# Fitting a minibinder to orange carotenoid protein

How does a small helical protein cover an oily surface while also satisfying the polar groups around it? That is the problem at this site on orange carotenoid protein from Leptolyngbya sp. FACHB-261, where the target's nonpolar V35, L95, I139 and L142 lie alongside Q140, R143 and D144.

Target sequence: MASEKIDSSARAVEAFQQLDVDTQLALLWFIYTQVRGPVHPSSPSVASPEVADGLIEQIRQMPEAQQLEAQREIVGRVDTPISREYGALSANTKLTFWHHLAQEIDQGKLIAFPDNYKLKPEAQNLMAAIQSLDYGLQIQALRDAVVSMGSDPQAVSKLIDPQPSQPL

Starting binder, 77 residues: MKKLKNLLRAFYFLKFMAQMTDKEEKEYDKLSEKFKKEGKKDEKAYEKYNKKLNKLYKKIPKKFEKDFKKFEKRLEK

The two are predicted to dock like this:
Amino acid sequence: MASEKIDSSARAVEAFQQLDVDTQLALLWFIYTQVRGPVHPSSPSVASPEVADGLIEQIRQMPEAQQLEAQREIVGRVDTPISREYGALSANTKLTFWHHLAQEIDQGKLIAFPDNYKLKPEAQNLMAAIQSLDYGLQIQALRDAVVSMGSDPQAVSKLIDPQPSQPL
Amino acid sequence: MKKLKNLLRAFYFLKFMAQMTDKEEKEYDKLSEKFKKEGKKDEKAYEKYNKKLNKLYKKIPKKFEKDFKKFEKRLEK
């Protein structure tokens, strides 16, 4: 069967979401390490930066093994308290979350993702496919991938009483 | 590394998108949805919505232009 061509941001996000969770994280952190530089510590902005920083504080307080697992839960859209908190953030606050989390990892405040992790061929192919899109579509795909992370608290509240039913 | 340059530029741009006002975010979401649905129908529709999105992108980066130019110079080496 012929492989599906990625010619839109929506298809790029779908392809990203089909990667296994560790590959999604590896790709995110690979791209971040390539753009890394002295980014100013953000002051409070129009988004809810206190909410993003509060979520990062919760993760920082976890044992190191759980810090990375929290990230897996967010990108994998697992229905956990951390993932639901992320899902409830505005789009801009979700972007701020990853930016600030990356800064704290660079400062040694959180465990770093292994920098010797090899990207699987499908992640490399996805990067190449995104690069072939017009610049605006690349921005759209990257933003939508981040915004789509986290569990959807609205879908949970529509179907079930809003109770913390995840990890029991 | 040169193939990654535009992707890295696009990812870095997300830093500035995090600074959008609520009104700018809603405007972006509307144009983004229309681009996804209408922009691939034909070349004229693509150019129409691409122009509107690029105009919005130019508004956002103006107050961060110095920082963005510094990043781009680092990529050029």

The binder begins with its first helix against the nonpolar surface and its second supplying hydrogen bonds and salt bridges. Every structure and binding effect here is computed by a model, not measured. Each trial modifies the running best, initially this starting binder, and replacements always refer to binder residues.

## Trial 1: A10→I, F13→Y

What happens with a larger side chain and an added hydroxyl in helix 1?

Prediction: The modelled interaction gets much weaker, so both are dropped. I10 adds the target's L142 to alanine's contacts, while Y13 trades I139 for Y135. Binder L7 loses its backbone hydrogen bond to target Q138. Crowding at position 10 is plausible, but neither replacement is isolated.

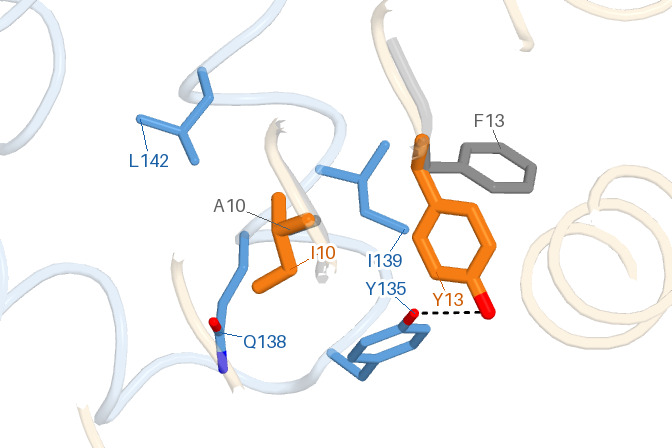
A10→I and F13→Y near Y135, Q138, I139 and L142, with old side chains gray, new ones orange and target residues blue. Here and below, any dashes link polar atoms that lie close in one sampled model; some don't hold up in repeat predictions, and the text doesn't count them.

## Trial 2: F11→Y, K15→L, E25→Y, F35→Y

How do three tyrosines and a leucine fare across the first two helices?

Prediction: They are predicted to be very harmful and are discarded. The model finds no reliable placement for the binder. F11 originally sits among the target's L28, I31, Y32, V35 and L142, where a hydroxyl might be costly to bury. Replacing E25 also removes a salt bridge to target R143, so the cause is uncertain.

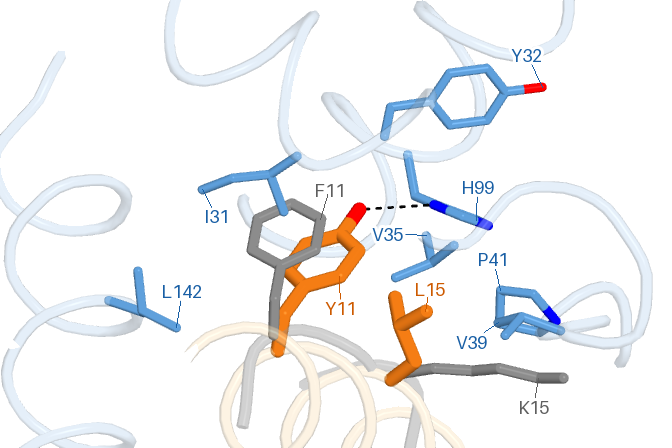
F11→Y and K15→L with target residues including I31, Y32, V35, H99 and L142.

## Trial 3: F13→V

What if a small branched side chain replaces this ring in helix 1?

Prediction: Modelled binding is essentially unchanged, and F13 stays. Valine touches the target's I139 just as phenylalanine does, suggesting that this contact needs no aromatic ring.

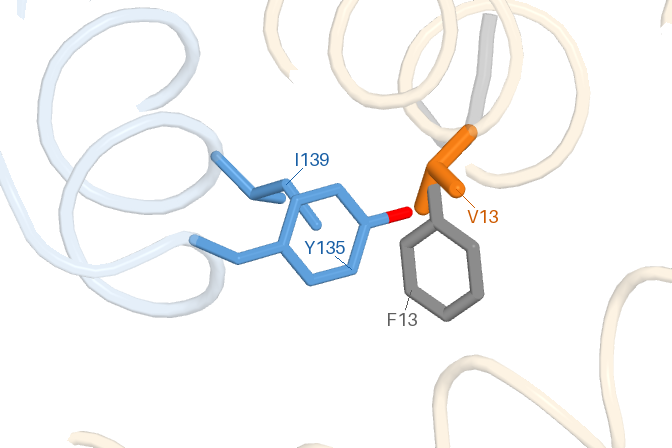
F13→V beside target Y135 and I139.

## Trial 4: D67→E

Does lengthening an acidic side chain in helix 4 matter?

Prediction: The modelled interaction gets stronger, making this the running best. Aspartate has no lasting target contact, whereas glutamate rests against the target's H40 and hydrogen-bonds to it. The extra methylene may supply the reach.

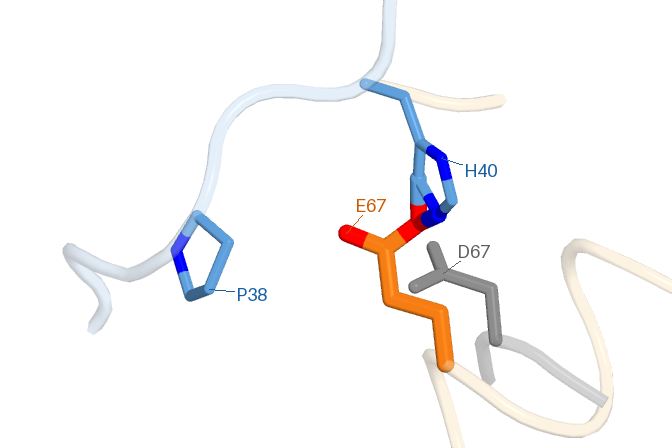
D67→E near target P38 and H40.

## Trial 5: K70→E

What does reversing a charge one turn further along do?

Prediction: It is predicted to be harmless but brings no gain, so K70 remains. Neither side chain holds a contact with the target, which probably explains the indifference.

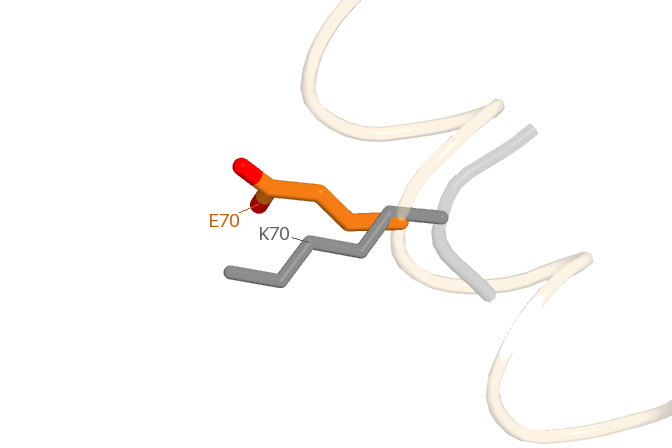
K70→E, with no target residue near enough to draw.

## Trial 6: A18→G, N50→D, R74→W, K77→Q

How does the binder respond to replacements scattered from helix 1 to its tail?

Prediction: The set is predicted to be helpful, and all four carry forward. W74 lies against the target's V35 and P38, replacing arginine's hydrogen bonds to the backbone of V35 and R36. G18 gives up alanine's contact with target L95 and forms a backbone hydrogen bond to T96. Positions 50 and 77 stay clear of the target. Tryptophan's broad nonpolar face may contribute, but no single replacement can be credited.

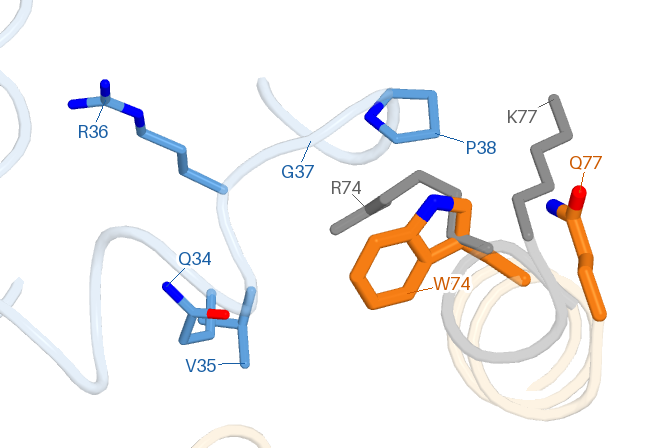
R74→W and K77→Q with the target stretch from Q34 to P38.

## Trial 7: F13→L, K15→L

What comes of placing two leucines in helix 1?

Prediction: The modelled interaction strengthens, and this becomes the running best. L13 preserves the contact with target I139. L15 touches the target's H99, as lysine does, and adds a backbone hydrogen bond to it, while binder F16 also meets H99. Removing the charge may let this stretch settle closer, though the two leucines are not tested separately.

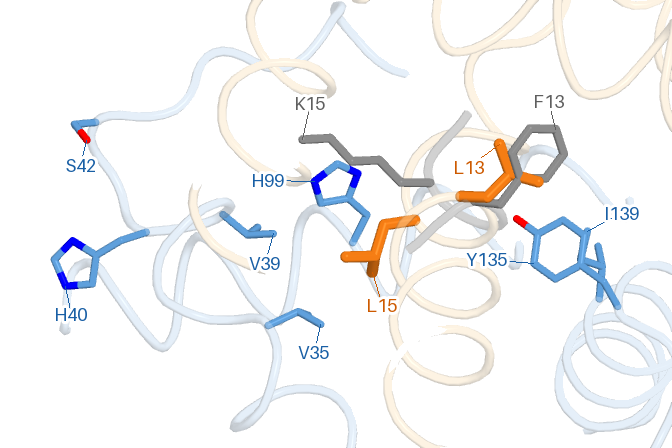
F13→L and K15→L with target residues including V39, H99, Y135 and I139.

## Trial 8: K40→T

What if a short, neutral side chain replaces this lysine in helix 2?

Prediction: Modelled binding holds steady, and K40 is retained. Threonine still touches the target's S3 and I6 but loses the salt bridge to D7. That pairing may be worth little because water competes for both charges.

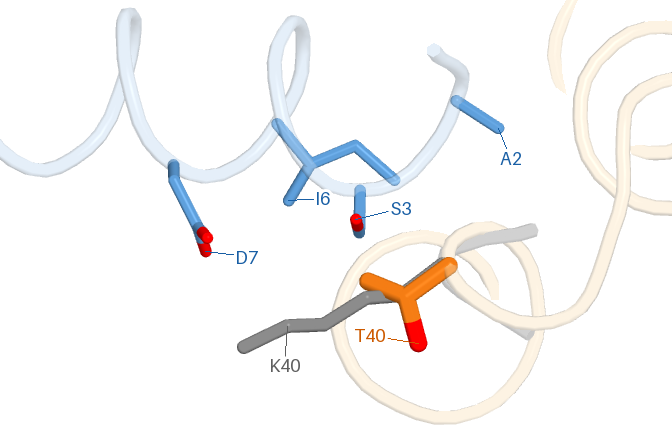
K40→T near target A2, S3, I6 and D7.

## Trial 9: L7→F, F35→M

How does adding a ring to helix 1 and removing one from helix 2 play out?

Prediction: The pair is predicted to be neutral and is not adopted. F7 adds the target's I31, I130 and L142 to leucine's M127 and Q131. M35 keeps target L137 but releases Q140. Gains and losses may cancel, or both positions may simply tolerate varied nonpolar shapes.

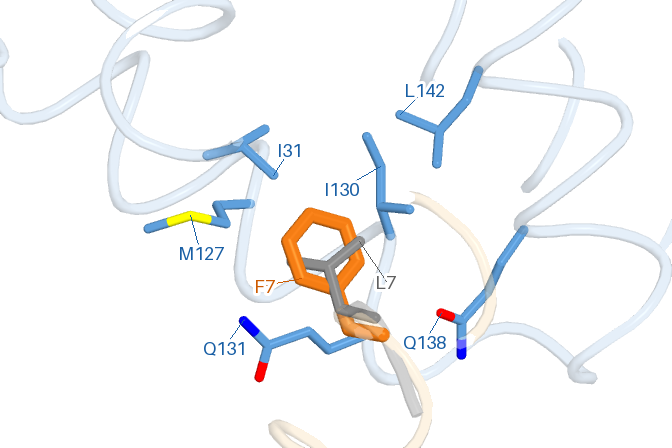
L7→F among target I31, M127, I130, Q131 and L142.

## Trial 10: L4→R, W74→V

What follows from a new charge near one end and a smaller side chain near the other?

Prediction: The modelled interaction is about as strong as before, so the running best stands. L4 only grazes the target's Q131, whereas R4 rests on it and hydrogen-bonds to Q34. V74 touches target V39 instead of P38. Tryptophan appears dispensable, unless arginine compensates for its loss.

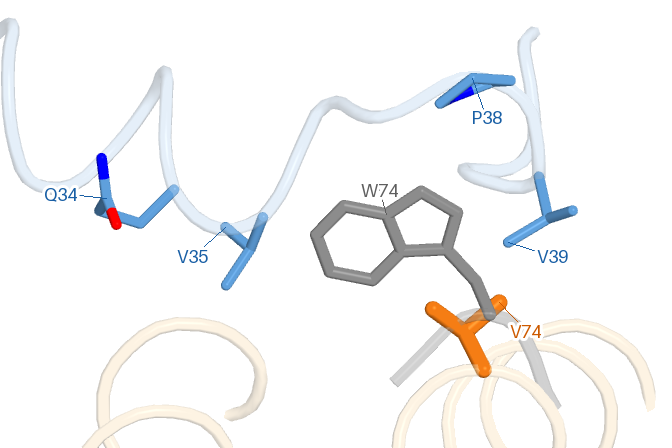
W74→V near target Q34, V35, P38 and V39.

## Trial 11: L8→A, N54→Y

What if helix 1 loses bulk while helix 3 gains it?

Prediction: Modelled binding becomes far weaker, and neither is kept. A8 retains the target's Q34 but no longer reaches V35. Y54 meets target G136, where asparagine only brushes Y135. Binder L15's hydrogen bond and F16's contact with target H99 both vanish. A gap at position 8 or crowding at 54 could be responsible.

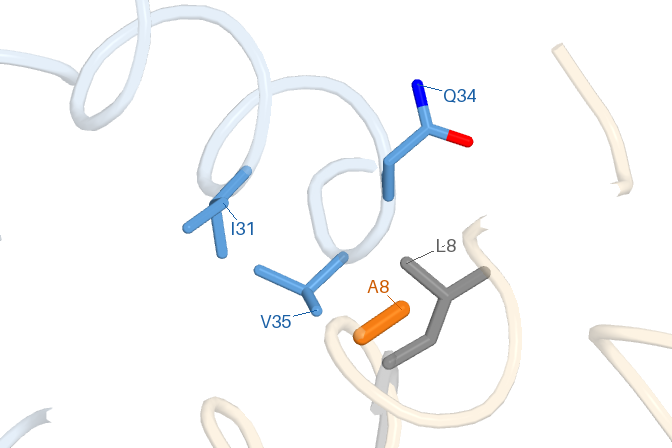
L8→A beside target I31, Q34 and V35.

## Trial 12: L8→F

How does a larger side chain fare at the same position?

Prediction: This is predicted to be very harmful, so L8 stays. Phenylalanine keeps the target's Q34 and V35 and adds F30, yet the same links from binder L15 and F16 to target H99 disappear. With the alanine result, this suggests that leucine's size helps seat the whole helix.

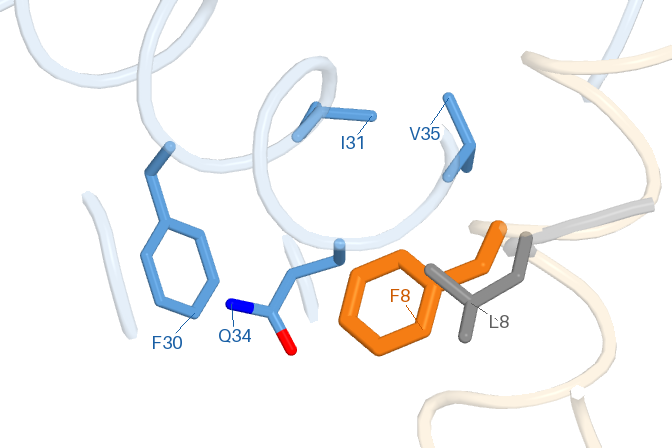
L8→F with target F30, I31, Q34 and V35.

## Trial 13: F35→P

What does proline do within helix 2?

Prediction: The modelled interaction weakens sharply, and proline is rejected. Phenylalanine's contacts with target L137 and Q140 go, and the binder shifts, breaking its S32 hydrogen bond to Q140 and its K40 salt bridge to D7. Proline lacks a backbone NH and probably distorts the helix, which methionine would not.

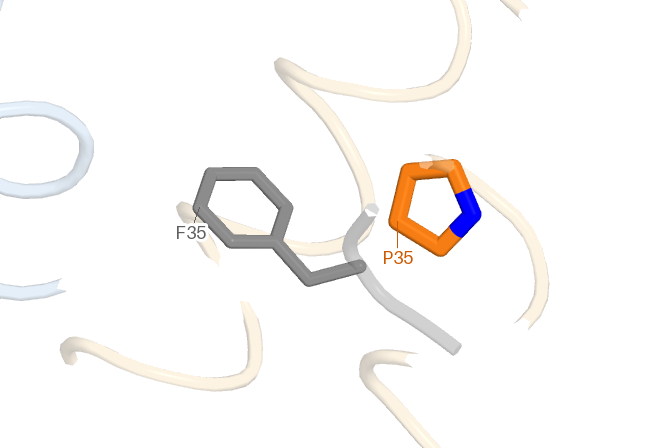
F35→P, with the old binder overlaid on the new pose and no target residue close enough to draw.

## Trial 14: L13→V, T21→S, S32→T, E67→V

How do three conservative replacements combine with the removal of an acid?

Prediction: Together they are predicted to be harmless, without displacing the running best. V13 keeps target I139, and position 21 still only skims N92. T32 touches target Q140 without serine's hydrogen bond. V67 loses glutamate's contact, by now with target P44 rather than H40, so glutamate's earlier benefit may depend on context.

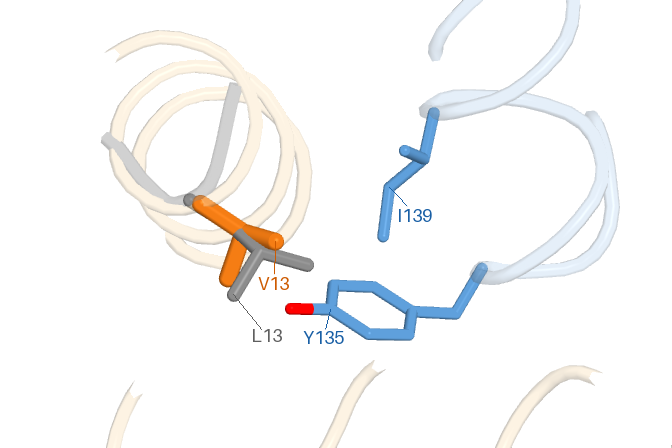
L13→V beside target Y135 and I139.

## Trial 15: L4→F, L15→F, L53→R, F64→E

What results from two new rings and two new charges?

Prediction: The modelled interaction gets much weaker, and the set is dropped. F4 gains the target's M127 and A128, and F15 gains L95, W98 and V146. R53 hydrogen-bonds to target Q140, while E64 only grazes S43. However, the binder shifts, and its L13 and M17 leave target I139. The rings may pry helix 1 out of place, though no replacement can be singled out.

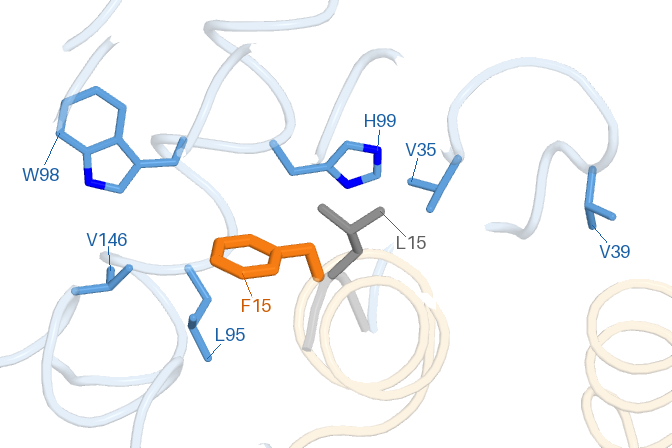
L15→F with target residues including L95, W98, H99 and V146.

## Trial 16: M20→A

Does shortening a side chain in the loop after helix 1 matter?

Prediction: It is predicted to be harmful, so M20 remains. The backbone hydrogen bond to target N92 survives, but binder M17 loses target I139. Methionine may support the end of the helix, although its own contacts do not explain the drop.

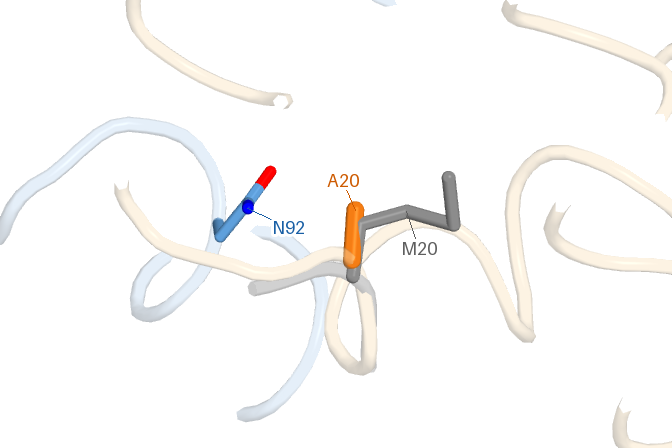
M20→A beside target N92.

## Trial 17: G39→M

What if this glycine in helix 2 acquires a long side chain?

Prediction: Modelled binding weakens, and glycine stays. Methionine presses on the target's A2 and I6, which glycine scarcely reaches, while binder K40 loses target S3 and D7 and binder A10 loses I139. Losing the D7 bridge is tolerated in trial 8, so crowding seems the likelier cause.

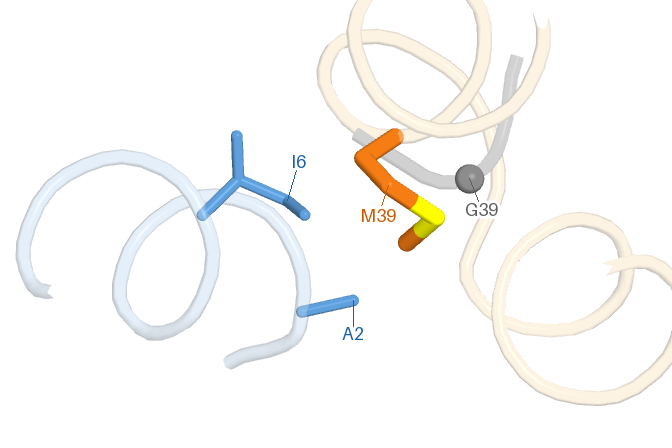
G39→M near target A2 and I6.

## What does this target want from a binder?

The overall best comes from trial 7 and carries F13→L, K15→L, A18→G, N50→D, D67→E, R74→W and K77→Q. Its modelled interaction is much stronger than the starting binder's, and its predicted interface is confident.

Final binder: MKKLKNLLRAFYLLLFMGQMTDKEEKEYDKLSEKFKKEGKKDEKAYEKYDKKLNKLYKKIPKKFEKEFKKFEKWLEQ

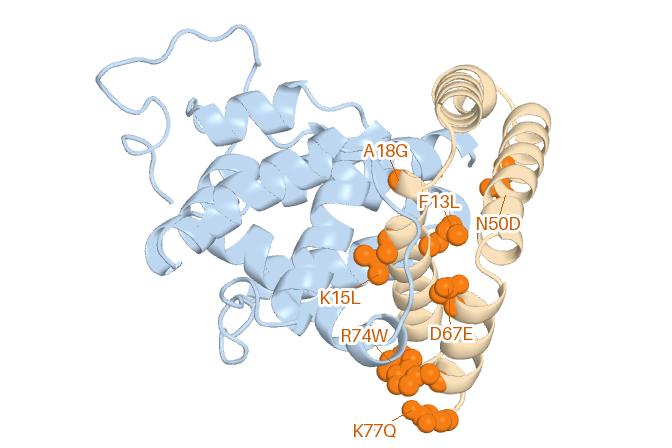
The final complex, with the target pale blue, the binder pale orange and side chains that differ from the start as orange spheres.

The predictions favor a closely fitted, nonpolar first helix. Binder L8 covers target Q34 and V35, F11 sits among I31, Y32, V35 and L142, and L14 meets L95, L142 and R143. The favored design keeps small A10 against target Y135, Q138 and I139, and L15 at H99. Position 13 accepts several nonpolar side chains at I139, and M20 is preferred to alanine.

Around this core, the favored second helix has nonpolar F35 on target L137 and glycine at 39. Binder D29 pairs with target R143 and K36 with D144, though neither pair is tested directly. In helix 4, glutamate beats aspartate at 67, and W74 covers target P38, but both appear replaceable in combination with other changes.

The predictions argue against phenylalanine at 8, proline at 35 and methionine at 39. More tentatively, they disfavor shrinking L8, enlarging A10 or L15, and adding a hydroxyl to F11. They favor side chains that keep the helices seated over ones that merely touch more of the target.